A binder for this site on DNA polymerase III subunit chi, from Dethiosulfatarculus sandiegensis, faces a mixed chemical problem. Aromatic side chains, which favor burial, lie near glutamates and loop backbone groups, which need polar partners when water is displaced. Here a helical minibinder of 66 residues is altered in successive rounds, each starting from the best design so far. Every structure and binding outcome described is a computational prediction, not a measurement.

Target sequence: MFVMDAVRHEFVNLAKVGLAPEKACARLAASLQAGGERVLILCADETQAREMDRLLWEFDPVSFVPHGLMTEEGAEQEPVLICFGEASNRNQAEILISLYIPELPFTGGFKHVIQFVPAEDGPELKKARDRYRELKNSGMQLMHTTHLN

Starting binder: MTAEELEKKIEEEFGPGLLRYARKRVDYDAKVKYGEGKELSEEEKRKVYASAYEIIKRHIEKKKKQ

Predicted starting complex, target first:
């Protein structure tokens, strides 16, 4: 039996949440992993990926978030995998957290896609708004997030 | 307790998966402090494993109370 699941797209409003995107991502990944979810984090470049790695090790001294970088052995086993460069769901994640607006076809492999609306004006804000409009016009499930617990 | 004894305790109480991440933290701290391909001393490893044990234990206990 073949089942087509609708992808839920969540837009996290960074201005209202009041966090830098990397910190919001770390908090979300930690919470999702603690709930048993498998997460892929897409970073725009290696510098951002290494900041995500540092944050997951260090942002909460009473937290222990199992994770890895795509460049490490055992990437496929990681419940939270940090990826940069060419996007690939190597850890069979069900949830994507993307620190840039990802190619729409790639998002189809996930149940839940989390993206960010930048606090600052610029091309990334335009991309987020354009993607939101595109998804709304195609009837996708959309979710706004203005607060993180 | 020695680093080796703490490794065994983590594995026995929390499983090999969480021991793997405790070892990754040791490797991470070594890289940050001394650079690529370097290792922590045995006393430094012991401290990291002791801290990891307590953090994991608190996390598990917190979940049970929710």
């Amino acid at each position: 039996m073949f089942v087509m699941d609708a992808v839920r797209h969540e837009f996290v409003n960074l201005a209202k949440v009041g966090l830098a995107p990397e910190k919001a991502c770390a908090r979300l990944a930690a919470s999702l992993q603690a709930g048993g979810e498998r997460v892929l984090i897409l970073c725009a470049d290696e510098t951002q990926a290494r900041e995500m790695d540092r944050l997951l090790w260090e942002f909460d001294p009473v937290s222990f978030v199992p994770h890895g970088l795509m460049t490490e052995e055992g990437a496929e086993q990681e419940p939270v995998l940090i990826c940069f460069g060419e996007a690939s769901n190597r850890n069979q994640a069900e949830i994507l957290i993307s620190l840039y607006i990802p190619e729409l076809p790639f998002t189809g492999g996930f149940k839940h896609v989390i993206q960010f609306v930048p606090a600052e004006d610029g091309p990334e804000l335009k991309k987020a708004r354009d993607r939101y409009r595109e998804l709304k016009n195609s009837g996708m499930q959309l979710m706004h997030t203005t607060h993180l617990n | 307790m020695t680093a080796e004894e703490l490794e065994k305790k983590i594995e026995e109480e929390f499983g090999p998966g969480l021991l793997r991440y405790a070892r990754k933290r040791v490797d991470y701290d070594a890289k940050v402090k001394y650079g690529e391909g370097k290792e922590l001393s045995e006393e430094e490893k012991r401290k990291v494993y002791a801290s990891a044990y307590e953090i994991i234990k608190r996390h598990i206990e917190k979940k049970k109370k929710q």

## Round 1: L18R and I55F

Binder L18, in helix 2, rests against target F64, while binder I55, in helix 3, covers the target loop at V62, S63 and F64. Together, L18R and I55F are predicted to be damaging and are discarded. No reliable binding arrangement emerges. Added charge or bulk near the phenylalanine may be responsible, but the two effects cannot be separated.

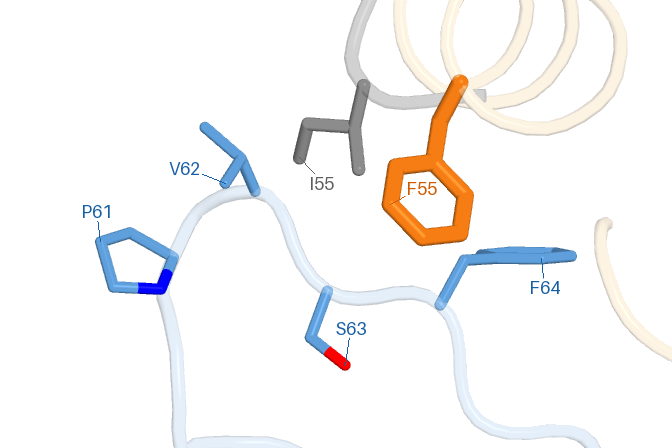
I55F beside target P61, V62, S63 and F64, with the old side chain gray, the new one orange and target residues blue. Here and below, any dashes link polar atoms that lie close in one sampled model; the text counts only contacts that most of the models share.

## Round 2: R25S

R25S shortens a helix 2 arginine that lies against target W57 and hydrogen bonds to its backbone. The replacement is expected to reduce affinity sharply, so R25 stays. The variant cannot be placed with confidence, perhaps because serine is too short to cover the tryptophan.

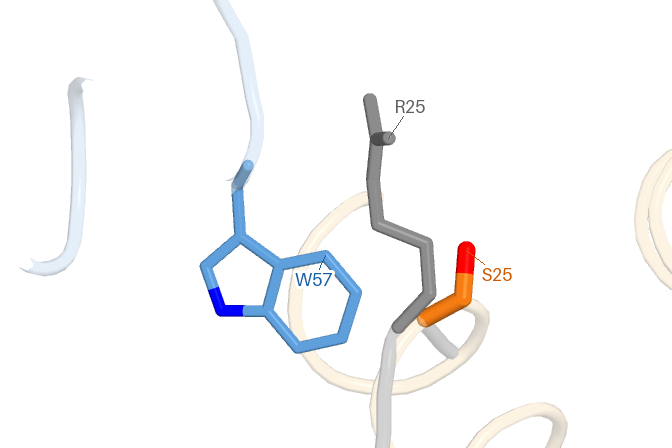
R25S with target W57.

## Round 3: D29I

Binder D29, in helix 2, has no persistent target contact. D29I is predicted to be tolerated, with essentially no change, and is not adopted. Isoleucine finds no partner either. Binder R25 loses its hydrogen bond to target W57, suggesting that this bond is a dispensable part of the arginine's contribution.

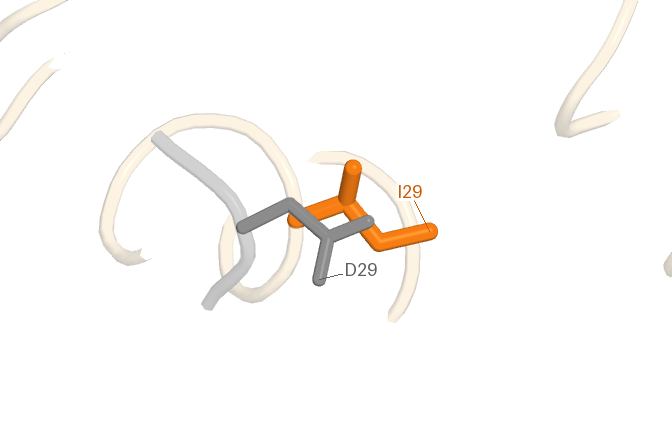
D29I, with no target residue near enough to be drawn.

## Round 4: Y21P

Y21P removes a helix 2 aromatic ring that meets target F64, P66 and H67. Proline is expected to reduce affinity and is rejected. The model yields no dependable complex, plausibly because proline both gives up the ring's surface and disturbs the helix.

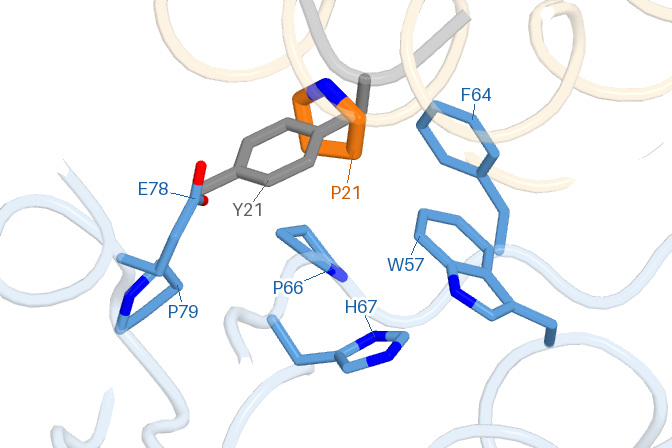
Y21P among target W57, F64, P66 and H67.

## Round 5: Y21W and A52S

Y21W enlarges the same ring, beside target F64, P66 and H67, while A52S alters a helix 3 position without steady target contact. The pair is predicted to be advantageous and enters the best design so far. Binder W21 touches target W57, F64 and P66, whereas S52 stays unengaged. Binder H59 now reaches target F64, and binder R25 loses its backbone hydrogen bond. A broader ring bridging the target's aromatics is a likely explanation, although neither replacement is tested alone.

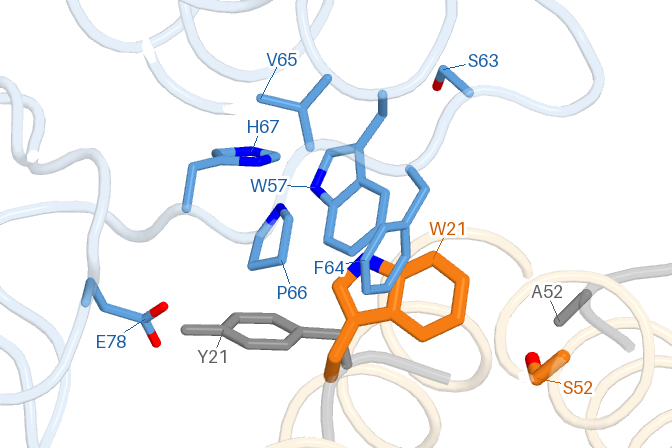
Y21W and A52S, with target W57, F64, P66 and H67.

## Round 6: W21Y and K24N

W21Y restores tyrosine where tryptophan spans target W57, F64 and P66. K24N shortens a helix 2 lysine that leans on target W57, hydrogen bonds to the backbone of target H67 and forms salt bridges with target E72 and E78. The combination is predicted to be severely damaging and is dropped. No convincing placement results. Asparagine lacks lysine's charge and reach, though the smaller ring may also contribute.

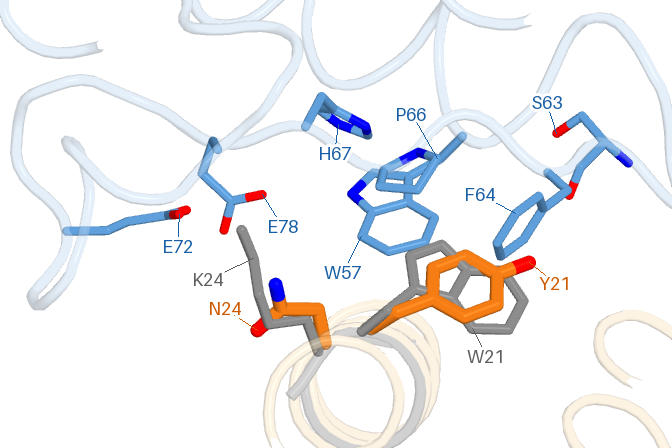
W21Y and K24N overlaid on the earlier design's pose, with target W57, F64, H67, E72 and E78.

## Round 7: K24L

K24L changes only the lysine that links target W57, H67, E72 and E78. This is expected to reduce affinity greatly, and lysine is retained. The binder's position again becomes uncertain. Leucine offers hydrocarbon but neither charge nor a side-chain hydrogen bond, so nonpolar contact alone appears insufficient here.

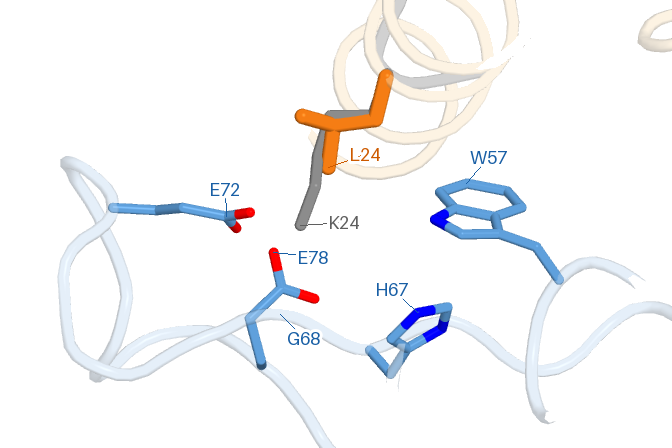
K24L overlaid on the earlier design's pose, with target W57, H67, E72 and E78.

## Round 8: L18A

L18A trims the helix 2 leucine resting on target F64. It is expected to enhance affinity substantially and is carried forward. Alanine only grazes F64, but binder R20 gains contact with target Q77, and binder H59 with target A34. Removing bulk may let the helices settle more favorably, improving the fit beyond the altered position.

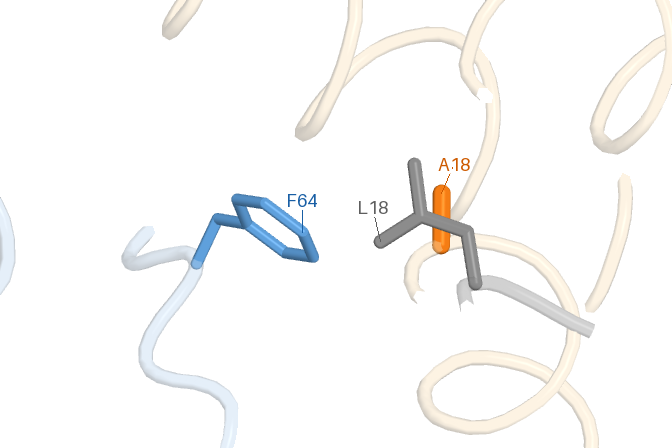
L18A beside target F64.

## Round 9: R20K

Binder R20, in helix 2, lies along target Q77 and forms a salt bridge with target E78; R20K preserves its charge. The replacement is predicted to be strongly damaging, so arginine remains. Lysine keeps the salt bridge but loses Q77, suggesting that arginine's reach and flat guanidinium group matter beyond their charge.

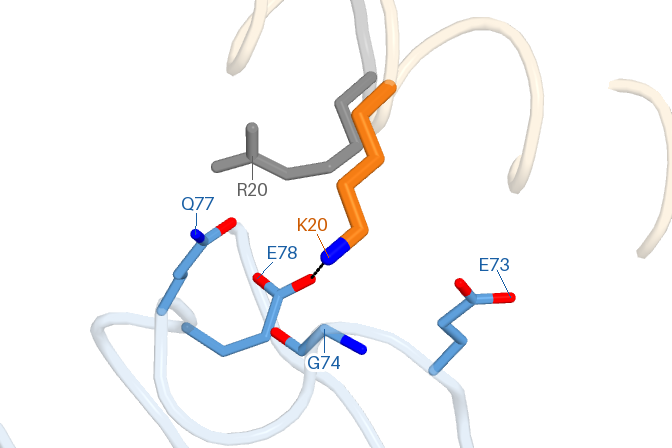
R20K near target Q77 and E78.

## Round 10: R20Y and W21V

R20Y removes the partner of target Q77 and E78, and W21V removes the ring spanning target W57, F64 and P66. Together they are expected to reduce affinity markedly, and neither is kept. Without a trustworthy model of this complex, lost charge and lost aromatic surface both remain plausible causes.

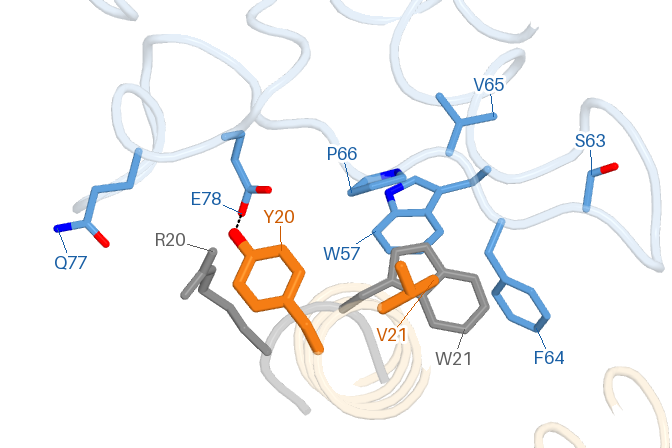
R20Y and W21V with target W57, F64, P66, Q77 and E78.

## Round 11: R58I and H59T

In binder helix 3, R58 has no lasting target contact, while H59 touches target A34 and F64. R58I with H59T is predicted to be neutral, leaving the best design so far unchanged. I58 remains unengaged, T59 keeps F64, and binder K63 picks up target A34. Histidine therefore seems unnecessary at position 59.

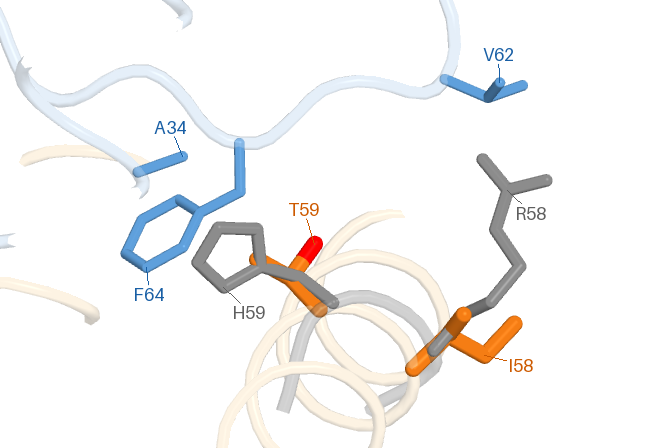
R58I and H59T with target A34, V62 and F64.

## Round 12: D27K and H59A

D27K reverses a helix 2 charge that lacks a steady target partner, and H59A shrinks the residue touching target A34 and F64. Predicted to be advantageous, both are adopted. A59 retains only F64, and K27 makes no persistent contact, so the contacts do not explain the gain. Alanine's helix preference or longer-range electrostatics could contribute, but neither replacement can be credited separately.

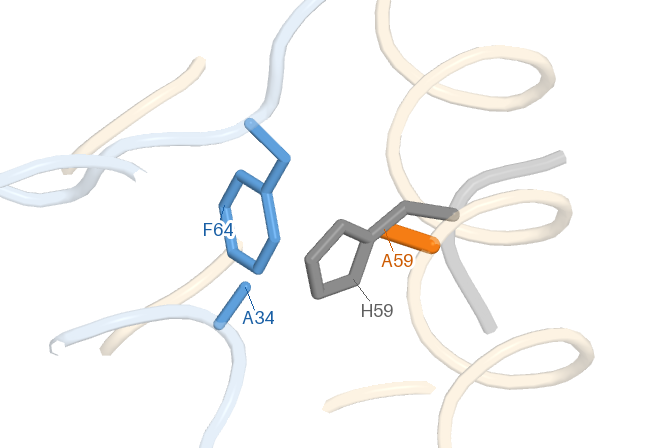
H59A beside target A34 and F64.

## Round 13: R20W and I56Y

R20W replaces the arginine at target Q77 and E78, while I56Y enlarges a helix 3 residue against target F64. The pair is predicted to be highly damaging and is set aside. The binder shifts: W20 meets target G68, E72, A75 and E78 and hydrogen bonds to the target's E73 backbone, while Y56 meets target P66. Binder W21 trades target F64 for V65 and H67, and binder K24 loses its bonds to target H67 and E78. The new contacts apparently cannot compensate for those displaced.

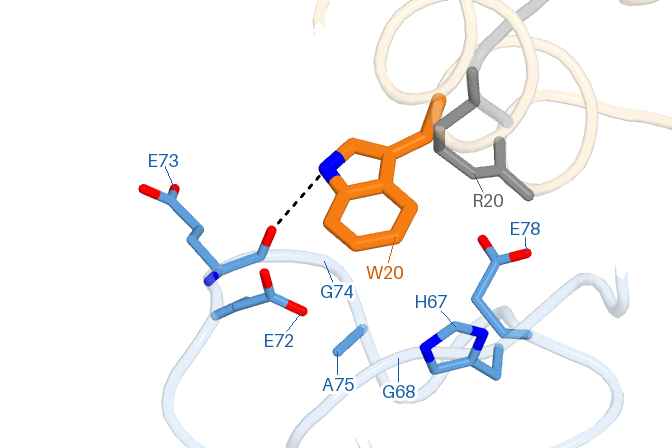
R20W among target G68, E72, E73, A75 and E78.

## Round 14: I55Q

I55Q puts a polar amide where isoleucine covers target V62, S63 and F64. It is expected to reduce affinity, and isoleucine stays. Glutamine keeps V62 and hydrogen bonds to the backbone of target P61, but loses S63 and F64. That bond probably cannot repay the lost packing and the cost of desolvating an amide.

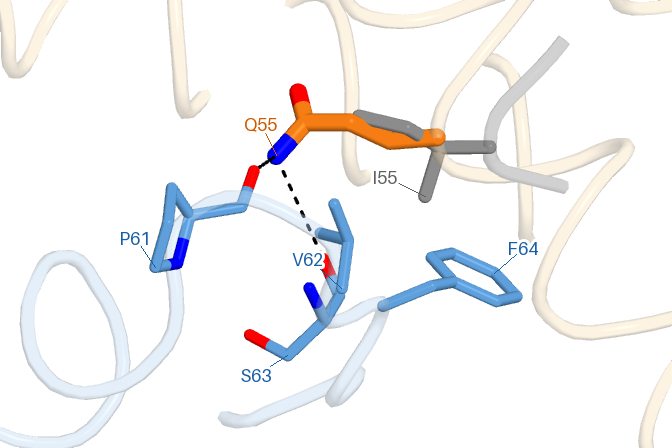
I55Q beside target P61, V62, S63 and F64.

## Round 15: A18E

Binder A18 lightly brushes target F64, and A18E adds length and negative charge there. Glutamate is predicted to be very damaging and is not retained. It makes no steady target contact, and binder K31 now sits near the like-charged target R50. As with the other residues tried at position 18, the result is consistent with a preference for a small, uncharged side chain.

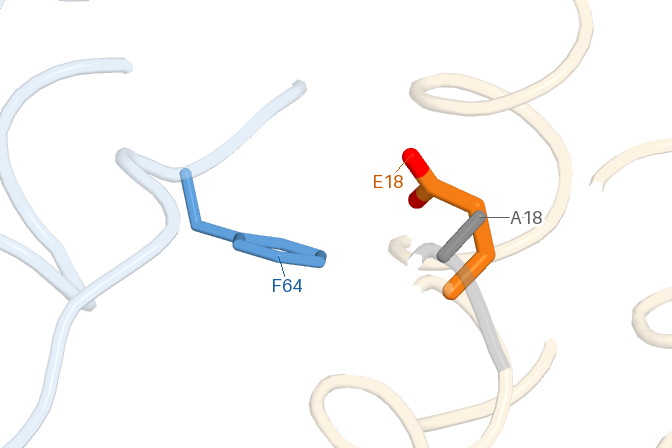
A18E near target F64.

## Round 16: K24Q

K24Q substitutes a neutral amide for the lysine engaging target W57, H67, E72 and E78. The replacement is expected to reduce affinity and is rejected. Glutamine still lies against W57 but loses the backbone hydrogen bond and the salt bridges. Alongside the leucine and asparagine variants, this points to a need for positive charge on a long side chain.

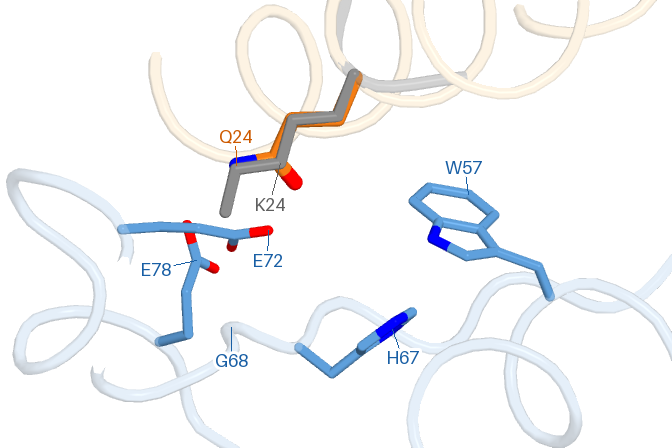
K24Q with target W57, H67, E72 and E78.

## What the predictions favor

The best design overall carries L18A, Y21W, D27K, A52S and H59A, which together are expected to enhance affinity greatly over the start.

Final binder: MTAEELEKKIEEEFGPGALRWARKRVKYDAKVKYGEGKELSEEEKRKVYASSYEIIKRAIEKKKKQ

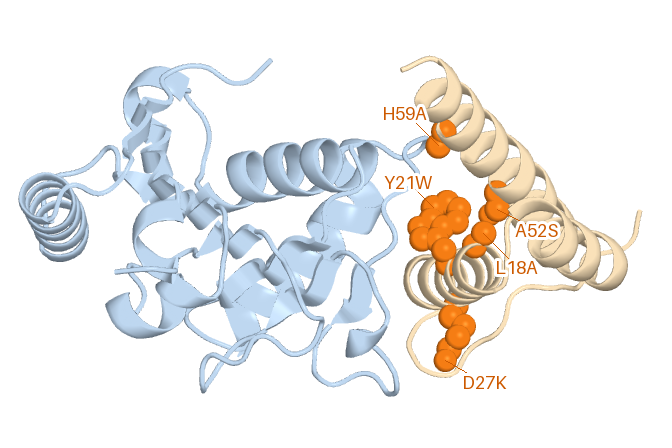
The final complex, with the target pale blue, the binder pale orange and side chains that differ from the start as orange spheres.

In this confidently modelled interface, binder helix 2 serves both the acidic and the aromatic surfaces. The predictions favor arginine at position 20 for target Q77 and E78, lysine at 24 for target E72, E78 and the H67 backbone, and a broad aromatic at 21 across target W57, F64 and P66. Binder R25 supplies a long side chain against target W57. Binder Y28 also covers that tryptophan and hydrogen bonds to target E58, although it is never varied.

Around target F64, the predictions favor aliphatic residues at binder positions 55 and 56, with firmer evidence for 55, and a small, uncharged residue at 18; alanine suffices at 59. They disfavor bulk or charge at 18, proline at 21, a neutral residue at 24, a short one at 25, a polar one at 55, and even lysine in place of arginine at 20.